Interviewer: Our antibody Fv covers a largely helical face of the FAD assembly factor SdhE, from a gammaproteobacterium. The target sequence is MSEPTYSVEKLRWRCRRGMLELDVLFQHYLSEHYPADDSADQQRFCDLLDEQDPVLQRWLLQGVEHPDPDFRPLISRIRSAY

The starting antibody is VH: QVQLQESGPGLVAPSQSLSITCTVSGFSLTIQRVNWVRQPPGKGLEWLGMIEPDGSTSYNSALKSRLSISKDNSKSQVFLKMNSLHTDDTARYYCARSTLSGKWYWGQGTTLTVSS VL: DIVLTQSPASLSASVGETVTITCRASGNVNNKLAWYQQKQGKSPQLLVYYASYLLDGVPSRFSGSGSGTQYSLKINSLQPDDFGSYYCQHYDNTPFTFGGGTKLEIK

Predicted structure:
């Protein structure tokens, strides 16, 4: 497992997007799932945080299916906050 | 933010070996993958290989016998070695952080000339 | 290994025209296809990822489309700044590969 330049605290800052619905989903995922996820899903989560909010809204809030099937279980876990 | 910078010898004789270093910042080599890509003058882009966070590697099938990629996580450095150089290995060599989404972040590249 | 076949290899067009560049994959790349622009002497610059997602900051006159083995990059209303080389690239499974490139020359 990694000793990244990203601490969980740095990830918490990146999860604060200024949009309430995204903030709730990301904070919940970071606290409830991220520490127990394998390194591949942790990498996928970091990749999601690099996306623009309109793209994230489509996948997480508006029902648009993520184009990569490998991301879909992660998307489901993030959405499970509601 | 994410930065990658390649450094290498510039000029190398045929039959010798190449060593190029990619120094990275703004991300961790323990989380993100790094690729090597080259481009001969006036030609297209050719993927050379990749090193994963866990240190595992994948290589271009045609070049695999001559390539070695390694890293030092603590120095934030990735290394490309290529043996038995030919003049057609003359190219610009790039390192790039790949994301799974396909948003690659590229260094500026460094030029290698393999002289006659 | 997946072979990406770009066409055309070169193209001349006038400012204001619309052009389309195609990329055919020898096997399904599952929409894990990117398009790059490269200006002379510069690193490749990402335009499109996941076949159709436009990178932030890229002008909306660029668009990507396709699925399976057939992909396209469309450039509406060409500007002088659009000349250069264009490459498709897949990142589904290793080895990753690039298309052979398309050189776009503005008249």
């Amino acid at each position: 497992m990694s000793e990244p330049t990203y601490s969980v605290e740095k990830l918490r800052w990146r999860c604060r997007r200024g949009m309430l619905e995204l903030d709730v989903l990301f904070q919940h995922y970071l606290s409830e799932h991220y520490p127990a996820d394998d390194s591949a899903d942790q990498q996928r989560f970091c990749d999601l945080l690099d996306e623009q909010d309109p793209v994230l809204q489509r996948w997480l809030l508006q029902g648009v299916e993520h184009p990569d099937p490998d991301f879909r279980p992660l998307i489901s876990r993030i959405r499970s906050a509601y | 933010q994410v930065q990658l910078q390649e450094s290498g010898p510039g000029l190398v004789a045929p039959s010798q070996s190449l060593s190029i270093t990619c120094t990275v910042s703004g991300f961790s080599l323990t989380i993100q993958r790094v690729n090597w890509v080259r481009q001969p003058p006036g030609k297209g882009l050719e993927w050379l290989g990749m090193i994963e966070p866990d240190g595992s590697t994948s290589y271009n099938s045609a070049l695999k016998s001559r390539l070695s990629i390694s890293k030092d996580n603590s120095k934030s450095q990735v290394f490309l070695k290529m043996n038995s150089l030919h003049t057609d290995d003359t190219a610009r060599y790039y390192c790039a952080r790949s994301t799974l989404s396909g948003k690659w972040y590229w260094g500026q590249g460094t030029t290698l000339t393999v002289s006659s | 290994d997946i072979v990406l076949t770009q066409s055309p290899a070169s193209l001349s067009a006038s400012v204001g025209e619309t052009v389309t560049i195609t990329c055919r994959a020898s096997g399904n790349v599952n929409n894990k296809l990117a398009w790059y622009q490269q200006k002379q002497g510069k690193s490749p610059q990402l335009l499109v990822y996941y076949a159709s997602y436009l990178l932030d900051g890229v002008p909306s006159r660029f668009s990507g489309s396709g699925s399976g083995t057939q992909y396209s990059l469309k450039i509406n209303s060409l500007q002088p700044d659009d000349f250069g080389s264009y490459y498709c690239q897949h990142y589904d499974n290793t080895p990753f590969t690039f298309g052979g490139g398309t050189k776009l020359e503005i008249k």

What is that surface like?

Designer: It has an acidic stretch, Asp47, Asp50 and Glu51, beside a patch of rings formed by Trp59, His66, Pro67 and Phe71. Antibody residues carry VH or VL and are numbered sequentially along each chain; all others are the target's. Every structure and effect here is a model's prediction, untested by experiment.

Interviewer: Take VH Ser101→Phe, in CDR-H3. The serine only grazes Asp47 and Glu51.

Designer: Predicted affinity rises. The phenylalanine packs against Trp59, His66, Pro67 and Phe71, probably filling space that serine leaves empty. VL Lys32 loses its salt bridge to Asp68 and VL Tyr50 leaves Trp59, but the mutation is kept.

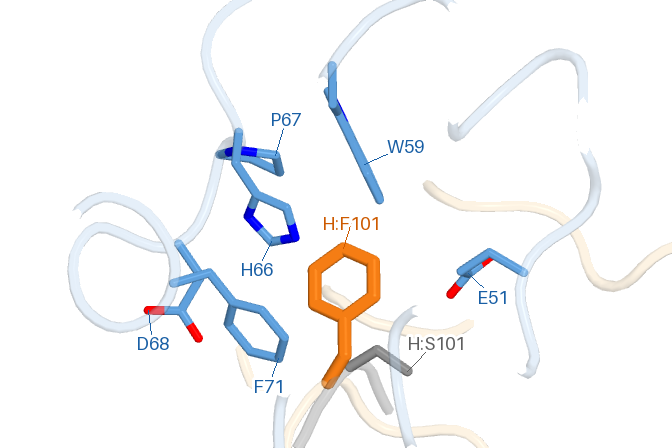
VH Ser101→Phe near Trp59, His66, Pro67 and Phe71, with the old side chain gray, the new one orange and target residues blue. These views use one predicted model apiece and draw its polar contacts as dashes; some don't hold up in repeat predictions, and the text doesn't count them.

Interviewer: And VH Tyr105→Glu, where the tyrosine brushes Asp50?

Designer: Predicted binding is sharply reduced, with no reliable pose. A carboxylate beside Asp50 would plausibly be repelled, so tyrosine stays.

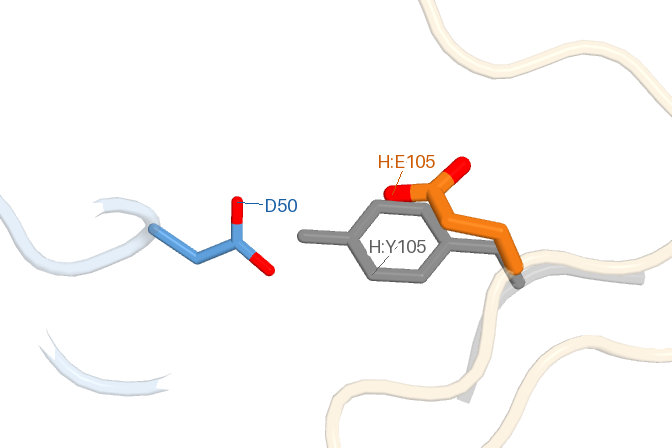
VH Tyr105→Glu near Asp50, overlaid on the earlier pose.

Interviewer: VL Tyr50, in CDR-L2, rests on Pro67 and Asp68. What does VL Tyr50→Phe do?

Designer: It is favored by the calculation and carried forward. The ring keeps the same partners, so the contacts don't explain the gain.

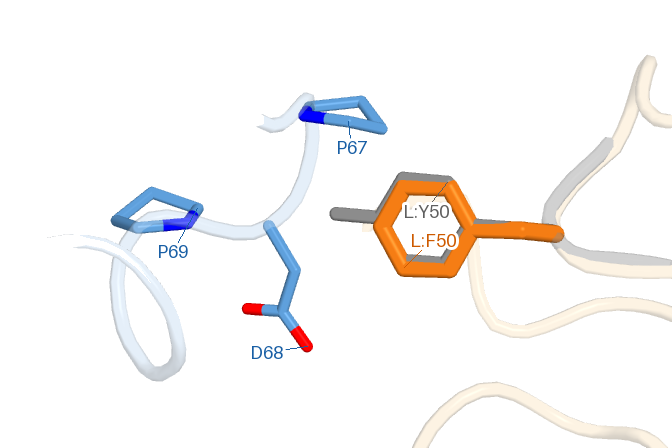
VL Tyr50→Phe beside Pro67 and Asp68.

Interviewer: How about VH Thr99→Asn? The threonine lies against Asp47.

Designer: Predicted binding is improved. Asparagine still packs there and hydrogen-bonds to Asp47 and Asp50; its neutral amide seems well suited to donating to carboxylates. Although VH Lys103 loses its salt bridge to Glu51, this becomes the best design so far.

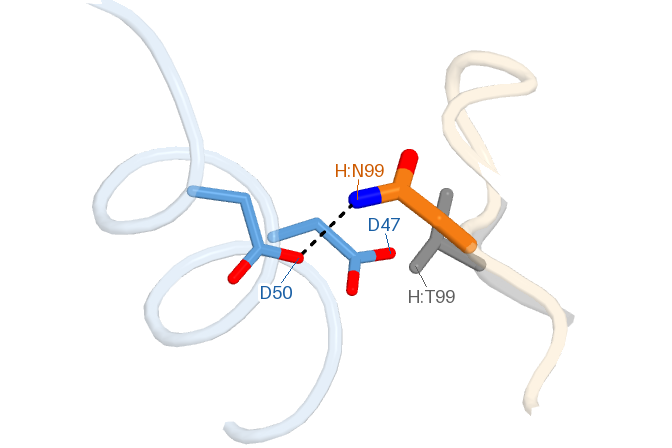
VH Thr99→Asn with Asp47 and Asp50.

Interviewer: Consider VH Leu100→Asp with VL Phe50→Lys. The leucine packs on Gln43 and Phe71, its backbone hydrogen-bonding to Asp47, while the phenylalanine covers Pro67 and Asp68.

Designer: Predicted affinity falls steeply, and no convincing pose emerges. Both mutations put charge where a nonpolar group was packing, and either could be responsible.

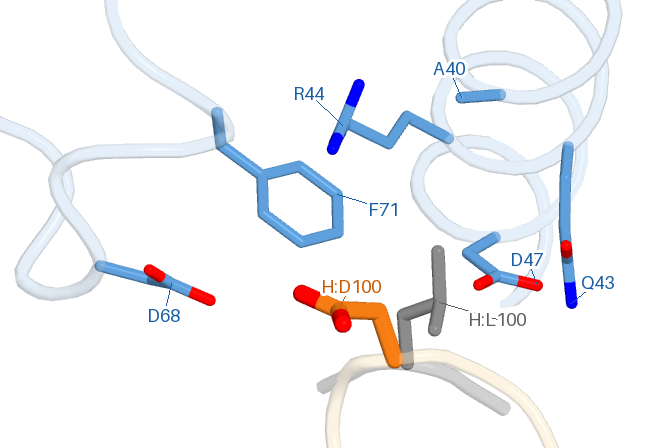
VH Leu100→Asp near Gln43, Asp47 and Phe71, overlaid on the earlier pose.

Interviewer: What about VH Pro53→His plus VH Asn99→Asp? The proline skims Ser39, and the asparagine bonds to Asp47 and Asp50.

Designer: The calculation strongly disfavors the pair and cannot place the antibody confidently. Aspartate would swap a hydrogen-bond donor for a negative charge facing acids, a likely cause, though the histidine may contribute.

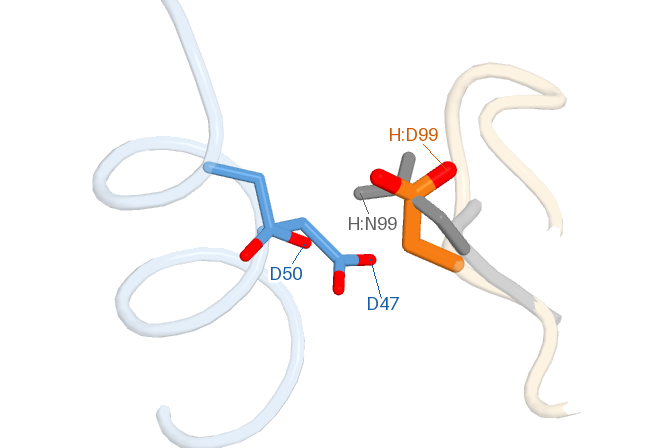
VH Asn99→Asp near Asp47 and Asp50, overlaid on the earlier pose.

Interviewer: Suppose VL Phe50→Tyr restores the hydroxyl on the ring against Pro67 and Asp68.

Designer: Predicted binding is essentially unchanged. The tyrosine keeps that packing and adds a hydrogen bond to the Pro67 backbone. Phenylalanine stays, but its earlier advantage may depend on the surrounding sequence.

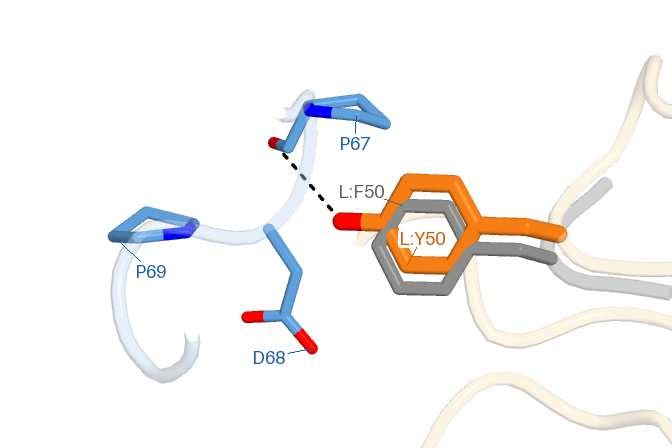
VL Phe50→Tyr beside Pro67 and Asp68.

Interviewer: Now VH Arg97→His with VH Lys103→Arg. The arginine forms a salt bridge with Asp50; the lysine packs on Asp50 and hydrogen-bonds to its backbone.

Designer: Together they raise predicted affinity, and both are kept. VH His97 makes no lasting target contact, but VH Arg103 preserves the lysine's contacts and adds packing and a salt bridge with Glu51. VH Tyr105 also gains a hydrogen bond to Asp50. Arginine's broad charged group may span these acids better, though neither mutation can be credited alone.

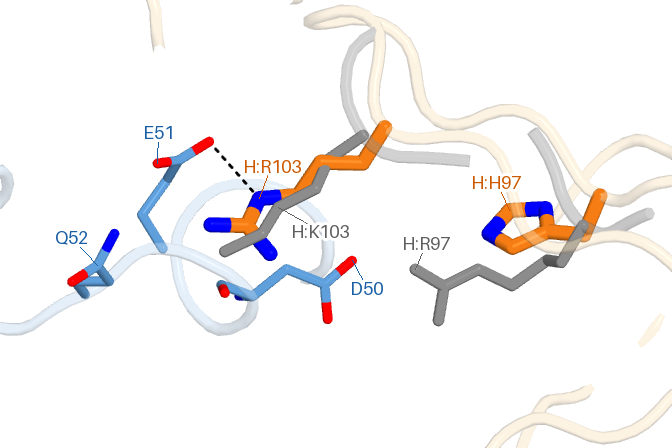
VH Lys103→Arg and VH Arg97→His near Asp50 and Glu51.

Interviewer: How does VH Thr30→Leu fare with VL Tyr49→His? The threonine has no steady target contact, while the framework tyrosine packs on Glu51 and hydrogen-bonds to it.

Designer: Predicted binding is greatly reduced, without a trustworthy pose. The shorter histidine might not reach Glu51, but this mutant cannot separate the two effects.

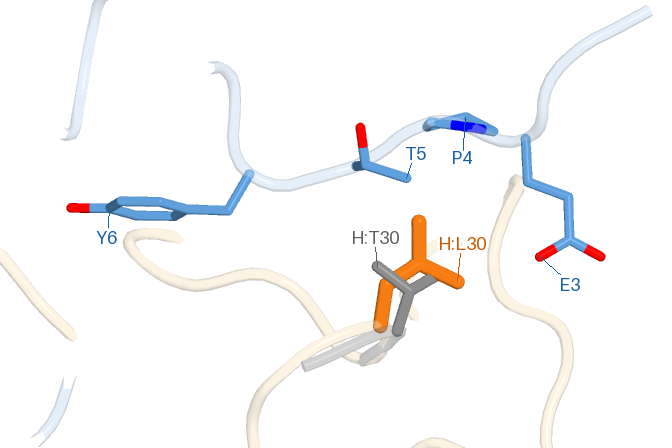
VH Thr30→Leu near Pro4 and Tyr6, overlaid on the earlier pose.

Interviewer: Take VH Phe101→Trp with VL Phe50→Tyr. The VH ring now sits among Glu51, Trp59, His66, Pro67, Asp68 and Phe71, and the VL ring on Pro67 and Asp68.

Designer: This mutant is heavily disfavored by the calculation, and its pose is uncertain. Since the tyrosine alone was neutral in an earlier design, the likelier cause is tryptophan being too bulky for the site.

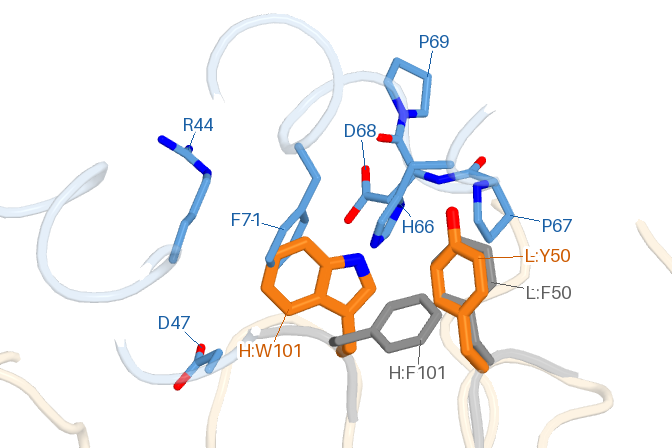
VH Phe101→Trp and VL Phe50→Tyr near His66, Pro67 and Phe71, overlaid on the earlier pose.

Interviewer: And VH Gly26→Ala, in CDR-H1, where glycine makes glancing contact with Tyr6?

Designer: Predicted affinity hardly moves. Alanine touches Tyr6 just as lightly, so the methyl apparently adds little, and glycine stays.

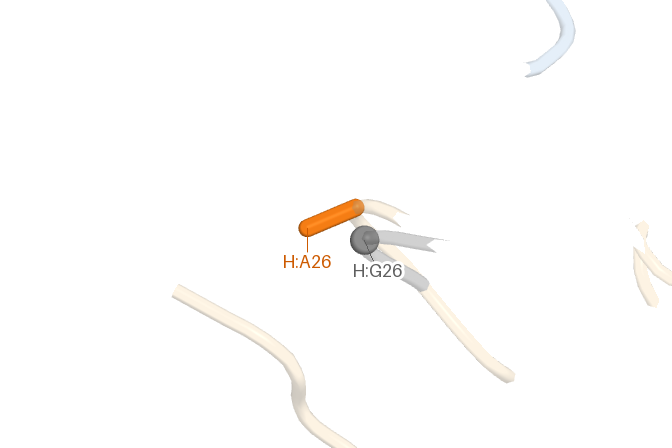
VH Gly26→Ala, with no target residue close enough to draw.

Interviewer: What does VH Leu100→Tyr do to the packing on Gln43 and Phe71 and the backbone bond to Asp47?

Designer: Predicted binding is about the same. Tyrosine retains those contacts, reaches Ala40 and Arg44, and hydrogen-bonds to Gln43. Losses in CDR-H1 may offset that: VH Ser28 leaves Tyr6, VH Ile31 leaves Cys46, and VH Gln32 stops bonding to Asp47. Leucine is retained.

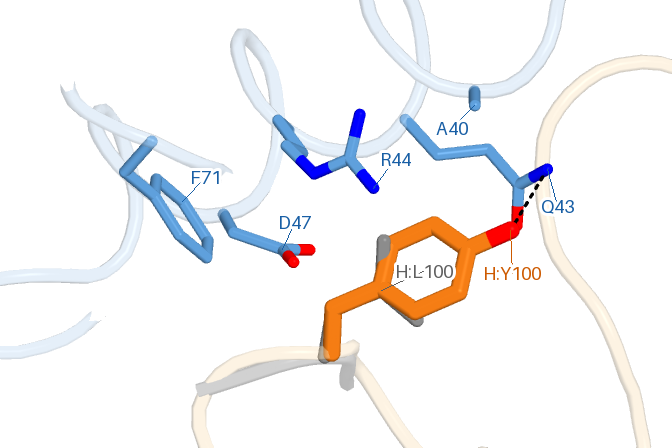
VH Leu100→Tyr among Ala40, Gln43, Arg44 and Phe71.

Interviewer: What about VH Thr30→Leu by itself, at a position without steady target contact?

Designer: Predicted affinity falls a long way. Leucine finds no steady partner either, while VH Pro53 loses its packing on Gln43 and VH Phe101 on Glu51. The effect may be indirect, perhaps through loop shape. The earlier paired loss therefore says little about VL His49.

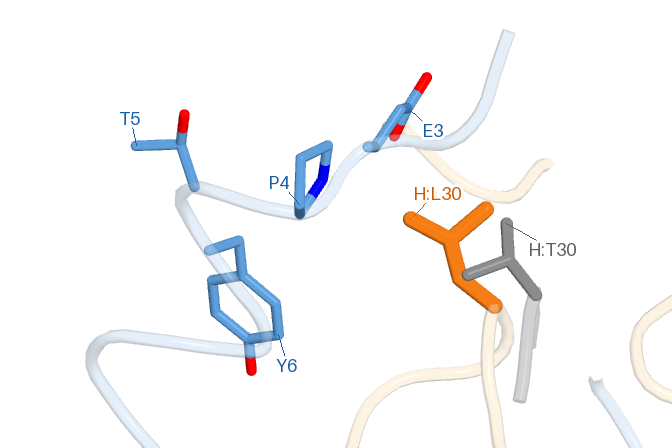
VH Thr30→Leu near Pro4 and Tyr6.

Interviewer: And VH Leu100→Arg, replacing the leucine on Gln43 and Phe71?

Designer: The calculation disfavors it strongly, giving no dependable pose. Nearby Arg44 could repel it. With tyrosine tolerated and the aspartate-containing mutant also disfavored, this site seems to prefer uncharged packing.

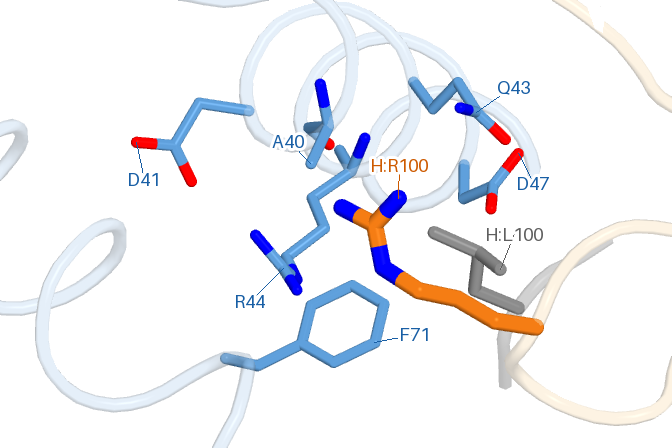
VH Leu100→Arg near Gln43, Arg44 and Phe71, overlaid on the earlier pose.

Interviewer: Consider VH Phe27→Tyr with VL Tyr53→Met. The phenylalanine just reaches Tyr6, and the tyrosine lies on Trp59 and Pro67.

Designer: Predicted binding is much reduced, and the pose is unreliable. Flexible methionine may fit those rings less well than a flat aromatic, though the VH mutation could also matter.

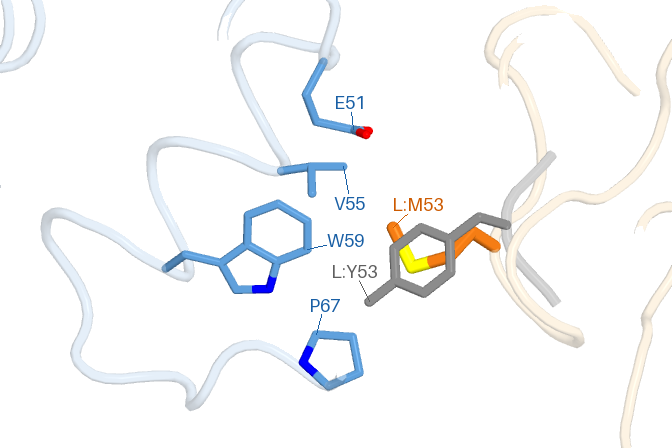
VL Tyr53→Met near Val55, Trp59 and Pro67.

Interviewer: How about VH Ile31→Lys? The isoleucine nestles against Tyr6, Gln43 and Cys46.

Designer: Predicted affinity drops sharply, with no well-defined pose. Lysine probably brings charge into an uncharged niche while giving up branched, nonpolar packing.

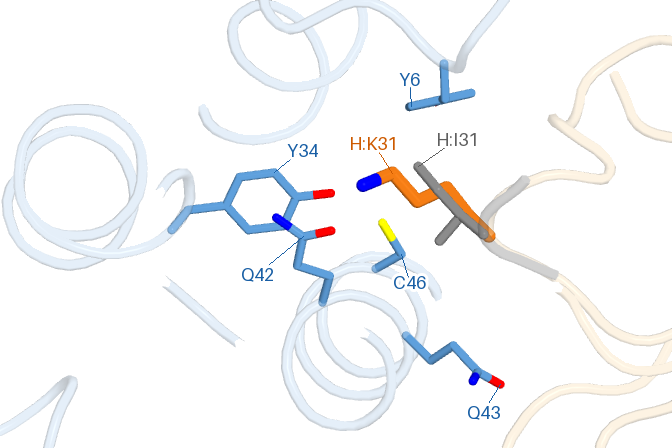
VH Ile31→Lys near Tyr6, Gln43 and Cys46, overlaid on the earlier pose.

Interviewer: Which design comes out best overall?

Designer: The one combining VH Arg97→His, VH Thr99→Asn, VH Ser101→Phe, VH Lys103→Arg and VL Tyr50→Phe. Its predicted binding is greatly improved over the start, and its modelled interface is confident. Its sequence is VH: QVQLQESGPGLVAPSQSLSITCTVSGFSLTIQRVNWVRQPPGKGLEWLGMIEPDGSTSYNSALKSRLSISKDNSKSQVFLKMNSLHTDDTARYYCAHSNLFGRWYWGQGTTLTVSS VL: DIVLTQSPASLSASVGETVTITCRASGNVNNKLAWYQQKQGKSPQLLVYFASYLLDGVPSRFSGSGSGTQYSLKINSLQPDDFGSYYCQHYDNTPFTFGGGTKLEIK

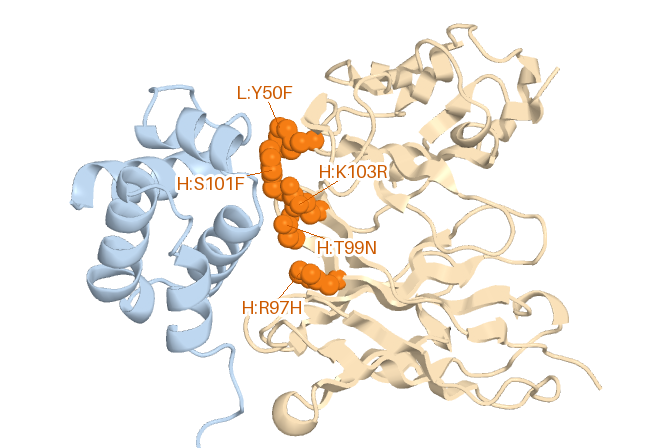
The final complex, with the target pale blue, the binder pale orange and side chains that differ from the start as orange spheres.

Interviewer: So what does this target want from a binder?

Designer: The predictions favor phenylalanine at VH 101 against the ring-rich patch, flanked by aromatics at VL 50 and VL 53. Along the acidic stretch they favor hydrogen-bond donors and positive charge: VH Asn99, VH Tyr105 and VH Arg103, the last introduced alongside VH His97. VL Tyr49 also bonds there. Around Gln43 they favor uncharged packing, with isoleucine at VH 31 and leucine or tyrosine at VH 100.

They argue against charge at those two packing positions, acids facing Asp47 or Asp50, and probably anything as bulky as tryptophan at VH 101. They also favor keeping VH Thr30 over leucine, even though it makes no steady contact with the target.